Interviewer: A loop tyrosine, ringed by binder side chains, marks this site on a dirigent protein from the Panicoideae grasses.

The target sequence: MHPGNCFGDTVAVDDLLTAGLAAGSAPVGRAQGTYMTGSMSRPVFVVAVTLMLAAGPYNGSTLVVAGRDDTSQPVRELAVVGGTGALRRAAGHVLWSTARVESSVHAVLQLDVHASVPAPSKTAAAELLVSSA

The starting minibinder, 84 residues long: NVVAVRDLSGEGLNAWEVIDADGNLSLTLPEYLQLRPGSPPFVVIFAGVSADDDDASEAALERRARNIFRMMIGLPPLSEDEEQ

Modelled complex:
Amino acid sequence: MHPGNCFGDTVAVDDLLTAGLAAGSAPVGRAQGTYMTGSMSRPVFVVAVTLMLAAGPYNGSTLVVAGRDDTSQPVRELAVVGGTGALRRAAGHVLWSTARVESSVHAVLQLDVHASVPAPSKTAAAELLVSSA
Amino acid sequence: NVVAVRDLSGEGLNAWEVIDADGNLSLTLPEYLQLRPGSPPFVVIFAGVSADDDDASEAALERRARNIFRMMIGLPPLSEDEEQ
């Protein structure tokens, strides 16, 4: 199939994030969002996915990942464009690759996330001190 | 300057964090995404059904969806021989 034949097709996903390669590995959250075919000539997806974390000290926090996924490349770099909860104002990148194809209906993608989260602002800290009186 | 480095593997998260003197956090988090098409919640929305009405048959859309999954994971599309 030529990429132009599916241009604009969009896949909606809600898939398990695990700490290890095996599907039975400890669950750490979910990846929720869309992949849209974004090139008339190349296997490119426009990705917008939220990583919802459900384990560890970031339980209930999210990272928002977006970018151009050219799947003809073995490793793709997408941006961390924001976060919520403990990861508010996160920025960084994700290295995105196919780790293993399990079957015709299951693949494992490796997401190597590198995110920076700035310290709370002085204004926010000052407001907390005042309101606690 | 680095103030703290934590390996979070003991908390069930294959990750580590670095906190500097100003409180800025750097997080490294290698995670695995279990991508499962072919049933909810994997849904394909076909754009414009394409420029060719022949693409609207149930068999054509099923092939299109299978090939989109293969494109997502870096595999070539199914050939007609593999399909037949």

How do they meet?

Designer: Binder strands pair with target strands, and a binder helix covers a hydrophobic patch around target F45. The tyrosine is target Y58. Every structure and binding verdict here is computed, not measured. Swaps are always in the binder, and the partners I name are the target's. Each variant is compared with the baseline, the best design so far.

Interviewer: N14 rests on target A19, L35 pairs with A107 and touches L109, and L75 meets V101. What does N14→F/L35→P/L75→F do?

Designer: It is predicted to impair binding. No reliable pose emerges. Proline lacks the amide hydrogen used in strand pairing, so it is a suspect, though the swaps aren't separated.

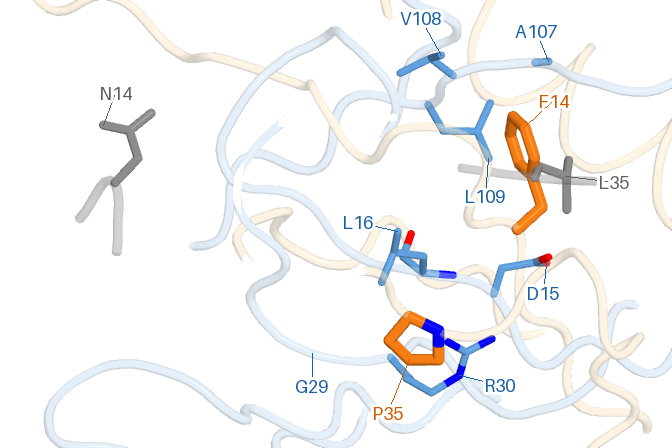
L35→P and N14→F laid onto the earlier pose near target R30, A107 and L109, with old side chains gray, new ones orange and target residues blue. Only one of the repeated predictions is pictured each time, with dashes for its possible hydrogen bonds; a bond that most other predictions lack is treated as absent in the text.

Interviewer: And L8→I/E17→D? L8 lies against target P57 and Y58, and E17 hydrogen-bonds to Y58.

Designer: Predicted binding is essentially unchanged. Both replacements keep those contacts, presumably because their chemistry is so similar.

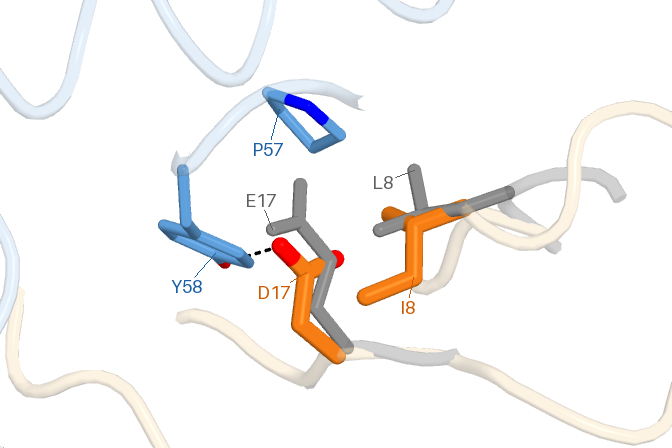
L8→I and E17→D beside target P57 and Y58.

Interviewer: What about E31→A/A51→E/I73→V? E31 pairs with target L111, A51 has no stable partner, and I73 touches V101 and A107 while its backbone bonds to T98.

Designer: This is a better predicted binder and becomes the baseline. The swapped positions keep the same contacts, which leaves the gain unexplained.

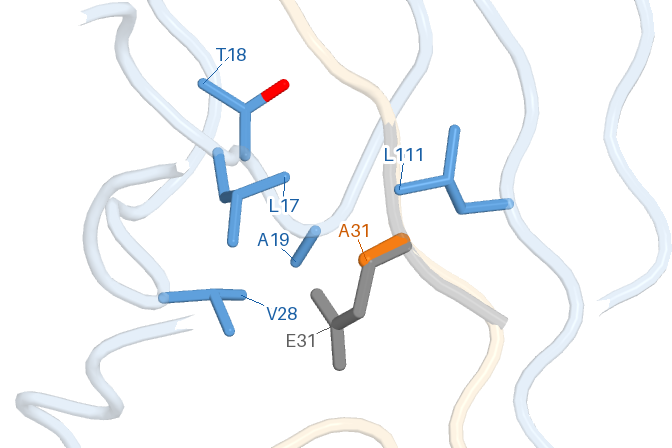
E31→A near target L17, V28 and L111.

Interviewer: Take G23→L/Y32→D/R64→H. G23 grazes target A119, Y32 bonds to T18 and nestles among A19, G20, L21, V108 and Q110, and R64 salt-bridges D9.

Designer: Predicted binding is sharply reduced. The pose shifts, L23 and D32 hold nothing steadily, and H64 hydrogen-bonds to D9. Losing the aromatic packing probably contributes.

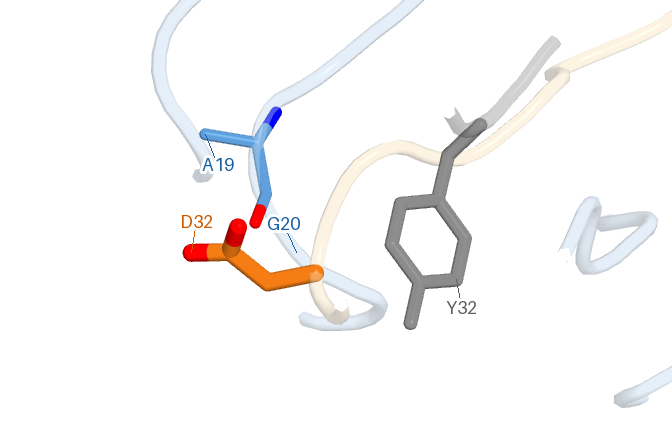
Y32→D near target A19 and G20, with the old binder laid onto the new pose.

Interviewer: D22 only brushes target A119, and E80 has no lasting contact. How does D22→E/E80→P fare?

Designer: It is predicted to be neutral, probably because both positions remain peripheral.

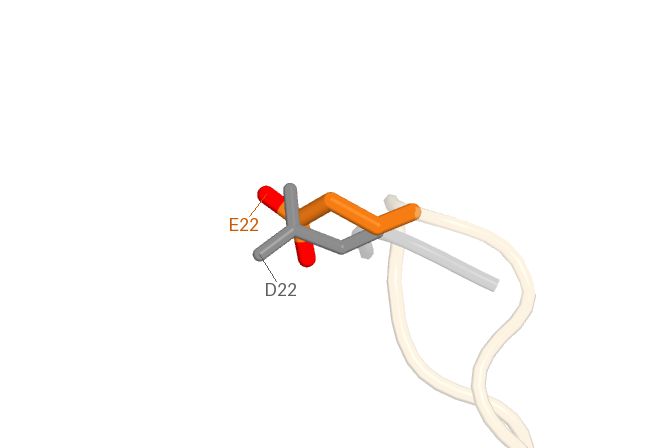
D22→E, with no target residue close enough to draw.

Interviewer: And Q34→E/Q84→E? Q34 pairs with target L16 and hydrogen-bonds to T18, H106 and the L21 backbone. Q84 has no stable partner.

Designer: That variant is a poorer predicted binder. E34 keeps L16 and H106 but loses T18 and L21, while E84 stays unengaged. Glutamine's side chain can donate hydrogen bonds and charged glutamate's cannot, which may explain it.

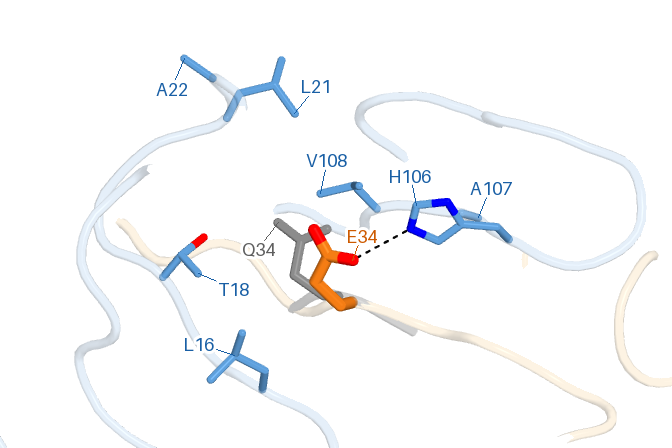
Q34→E among target L16, T18, L21 and H106.

Interviewer: What of Y32→I/L35→P/V73→L? Y32 packs between target A19 and V108, L35 pairs with A107, and V73 contacts T98, V101 and A107.

Designer: It is predicted to be strongly deleterious. I32 loses A19 and V108, P35 loses its pairing, and L73 leaves T98 and V101. Binder Q34 also loses hydrogen bonds, suggesting that this whole stretch of strand is disturbed.

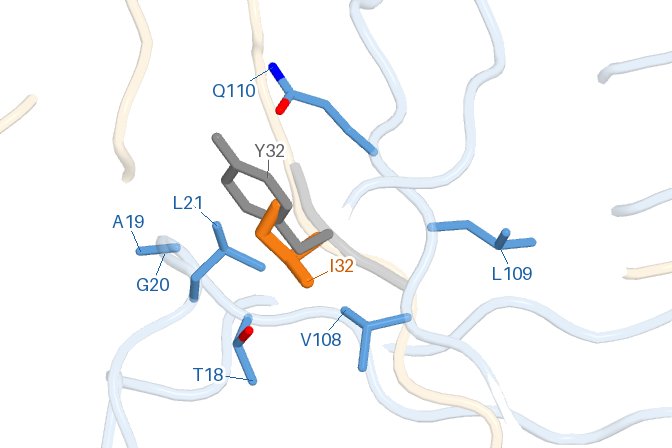
Y32→I among target T18, G20, L21 and Q110.

Interviewer: V43 pairs with target A12, and M72 lies on V11, Y35 and F45. What happens with V43→N/M72→D?

Designer: Predicted binding is about the same. N43 keeps the pairing. D72 gives up V11 and sits near the like-charged target D69, but a new hydrogen bond to Y35 may compensate.

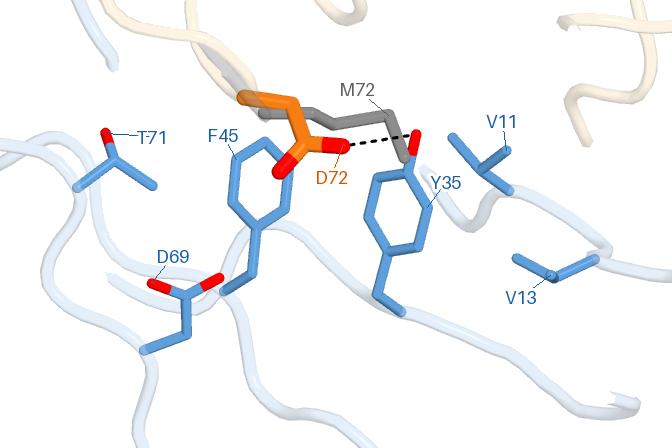
M72→D near target V11, Y35, F45 and D69.

Interviewer: And G12→N/V43→K, where G12 skims target A55 and G56, and V43 has that A12 pairing?

Designer: This is predicted to be neutral. N12 touches A26, and K43 still pairs with A12, a backbone contact that seems to ask little of the side chain.

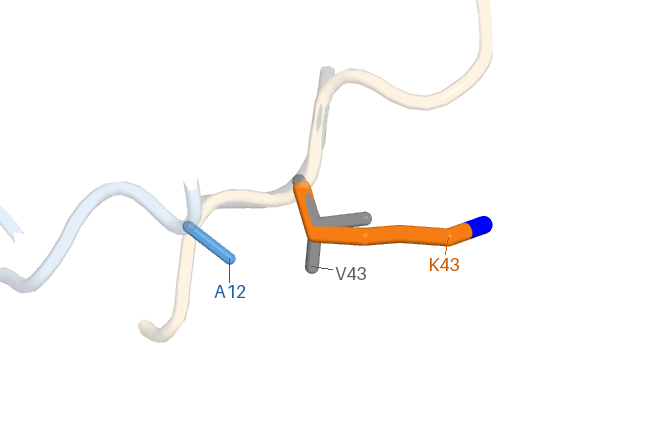
V43→K beside target A12.

Interviewer: Consider S26→N/R36→A/Q84→F. S26 grazes target S116, R36 leans on H106 with its backbone bonded to D15, and Q84 is unengaged.

Designer: Predicted binding holds level. N26 hydrogen-bonds to S116, A36 nearly lets go, and F84 finds no partner. The gain and loss may cancel.

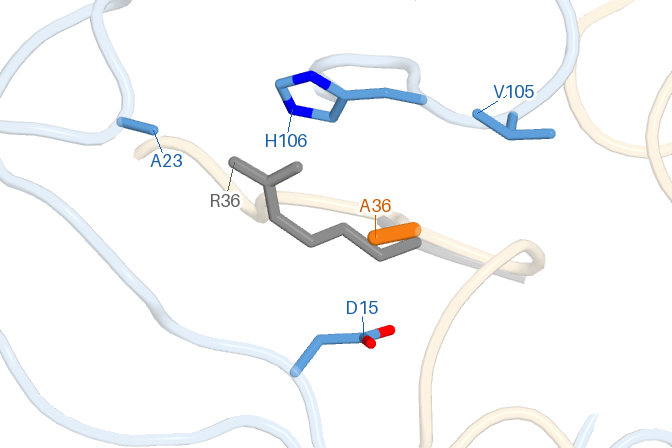
R36→A near target D15, V105 and H106.

Interviewer: N14 now just brushes target A19, while E17 bonds to Y58. What about N14→H/E17→R?

Designer: Predicted binding is reduced. H14 has no stable contact, and R17 lies against Y58 without the hydrogen bond. Since aspartate kept that bond, the tyrosine may prefer an acidic partner.

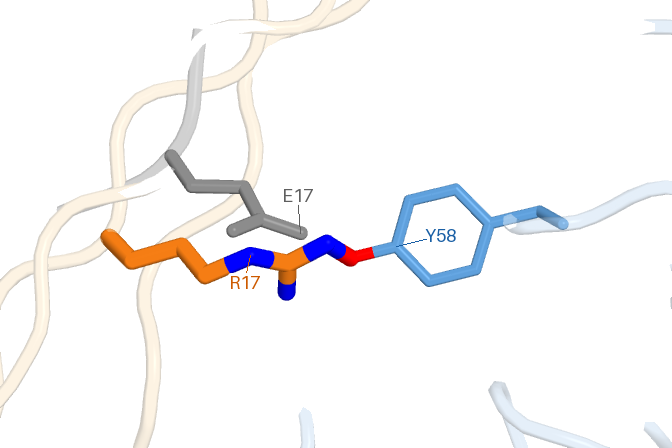
E17→R beside target Y58.

Interviewer: And L25→I/P30→S? L25 pairs with and rests on target V117, while P30 hardly reaches L111 and D112.

Designer: The pair is predicted to improve binding and joins the baseline. I25 keeps only the backbone pairing, and S30 hydrogen-bonds to D112. That bond, or relieving the strand of a proline, could account for it, though neither swap appears alone.

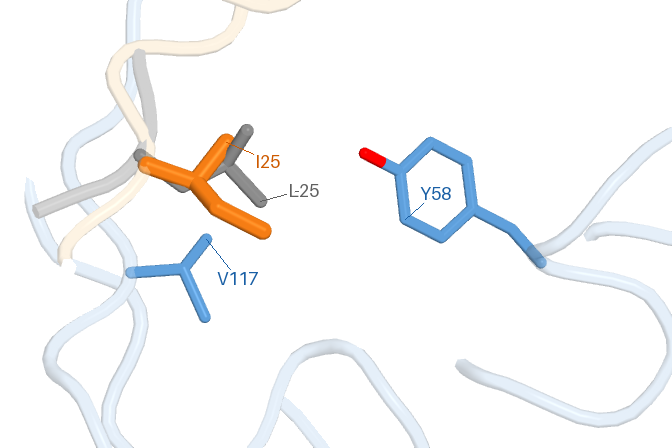
L25→I near target Y58 and V117.

Interviewer: How about G23→A/Y32→Q/R64→K? G23 skims target V117 and A119, Y32 occupies its niche by T18, and R64 contacts M1, N5 and D9.

Designer: It is a poorer predicted binder. The pose shifts, with A23 pairing to V117 and Q32 to L16, while K64 retains the D9 salt bridge. The tyrosine may help hold the strand in register.

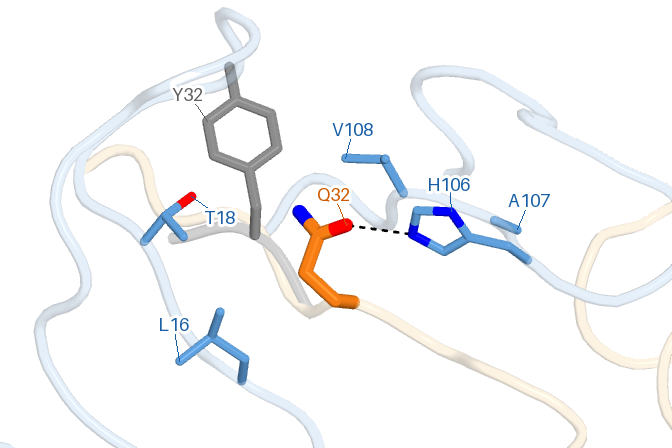
Y32→Q near target L16, T18 and H106, with the old binder laid onto the new pose.

Interviewer: L27 touches target Y58 and pairs with A115, L29 both touches and pairs with V113, and R36 contacts D15 and H106. What does L27→Y/L29→K/R36→G do?

Designer: It is predicted to impair binding. The pairing survives, but Y27 leaves Y58 for L87, K29 stops packing against V113, and G36 merely grazes V105. The leucines probably fit this greasy surface better.

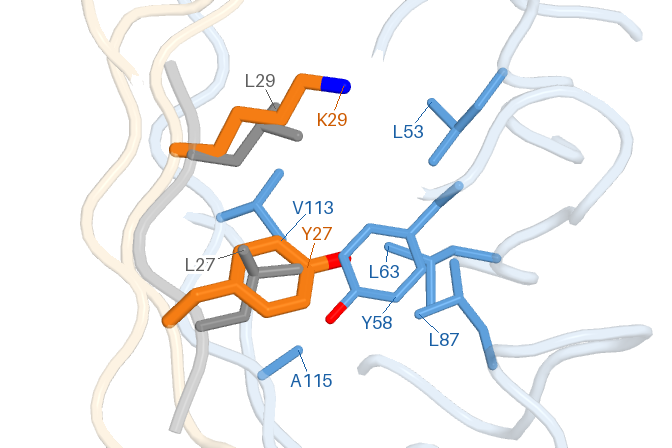
L27→Y and L29→K near target Y58, L87, V113 and A115.

Interviewer: And L27→W/V43→Y/A47→D? L27 lies on target Y58, V43 on A12, and A47 on G8 with a backbone bond to D9.

Designer: This is predicted to be deleterious. W27 leaves Y58 for L63, L87 and V113, while Y43 and D47 keep their backbone bonds. A bulky ring at 27 may fit poorly, or D47 may be repelled by target D9.

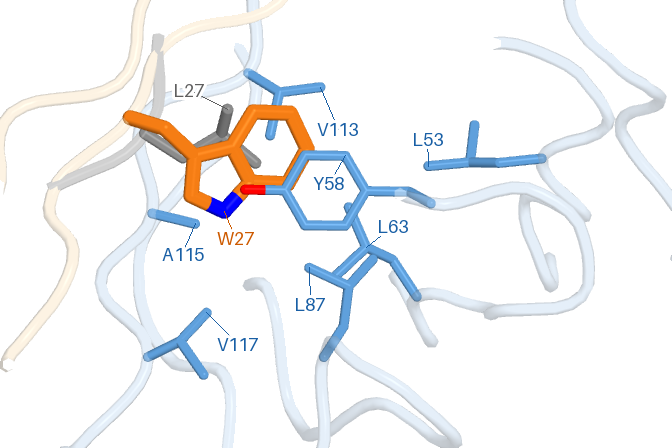
L27→W among target Y58, L63, L87 and V113.

Interviewer: Binder A31 pairs with target L111, and L33 pairs with L109 amid D15, L17 and the target's own A31. What about A31→I/L33→T?

Designer: Predicted binding is effectively unchanged. T33 sheds most of that packing, but I31 reaches L17 and L111, perhaps making up for it.

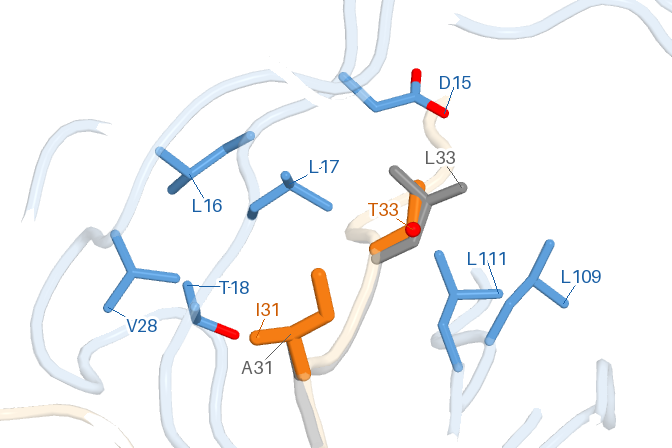
L33→T and A31→I near target D15, L17, L109 and L111.

Interviewer: And R36→M/P41→N? R36 contacts target D15 and H106, and P41 currently has no steady partner.

Designer: This is predicted to be beneficial, and both swaps enter the baseline. M36 keeps only H106, while N41 forms hydrogen bonds with the D14 backbone. Replacing proline plausibly extends the neighboring strand's pairing, though methionine may also contribute.

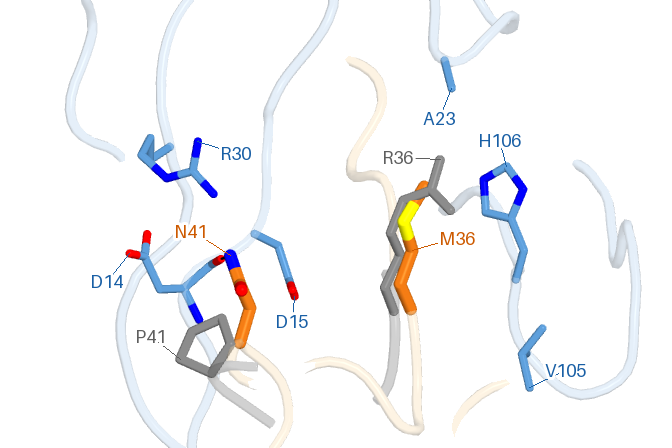
R36→M and P41→N near target D14, D15 and H106.

Interviewer: What about G12→N/A47→V? G12 brushes target A19, V28 and A55, and A47 sits on G8, bonded to D9.

Designer: Predicted binding is reduced. N12 makes only glancing contact, and V47 touches D9 but loses the bond and G8. Binder N41 also loses its pairing. Since G12→N appeared in a neutral variant, the branched valine is the likelier cause.

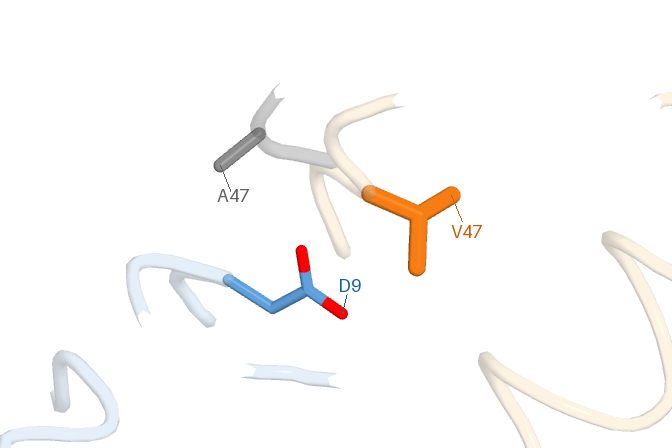
A47→V beside target D9, with the old binder laid onto the new pose.

Interviewer: Which design comes out best?

Designer: The one carrying L25→I/P30→S/E31→A/R36→M/P41→N/A51→E/I73→V. It is a far better predicted binder than the start, with a confidently modelled interface.

Its sequence: NVVAVRDLSGEGLNAWEVIDADGNISLTLSAYLQLMPGSPNFVVIFAGVSEDDDDASEAALERRARNIFRMMVGLPPLSEDEEQ

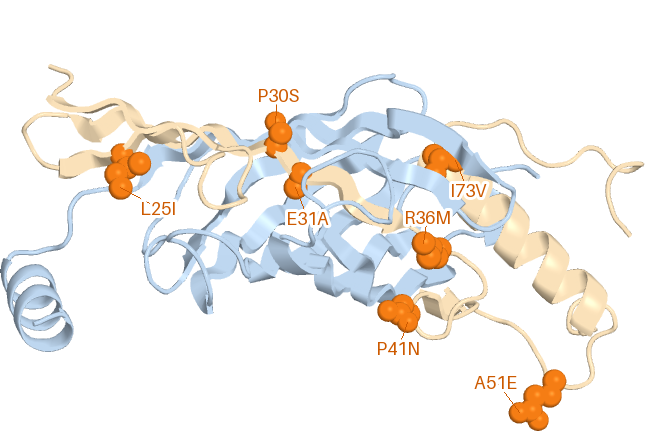
The final complex, target pale blue and binder pale orange, with side chains that differ from the start as orange spheres.

Interviewer: So what does this target want from a binder?

Designer: The predictions favor extensive backbone pairing, through binder positions 25 to 35 and 41 to 45. Within those stretches they favor tyrosine at 32, a hydrogen-donating glutamine at 34, leucines at 27 and 29, and small polar residues over proline at 30 and 41. Elsewhere they favor an acid at 17 facing target Y58, and alanine at 47. Binder I68, M71 and M72 cover target F45, though 72 tolerated aspartate in one variant, and 43 accepts polar side chains.

They disfavor proline at 35, replacing Y32, an acid at 34, aromatic rings at 27 and larger residues at 47. Each of these preferences is inferred from swaps made in combination.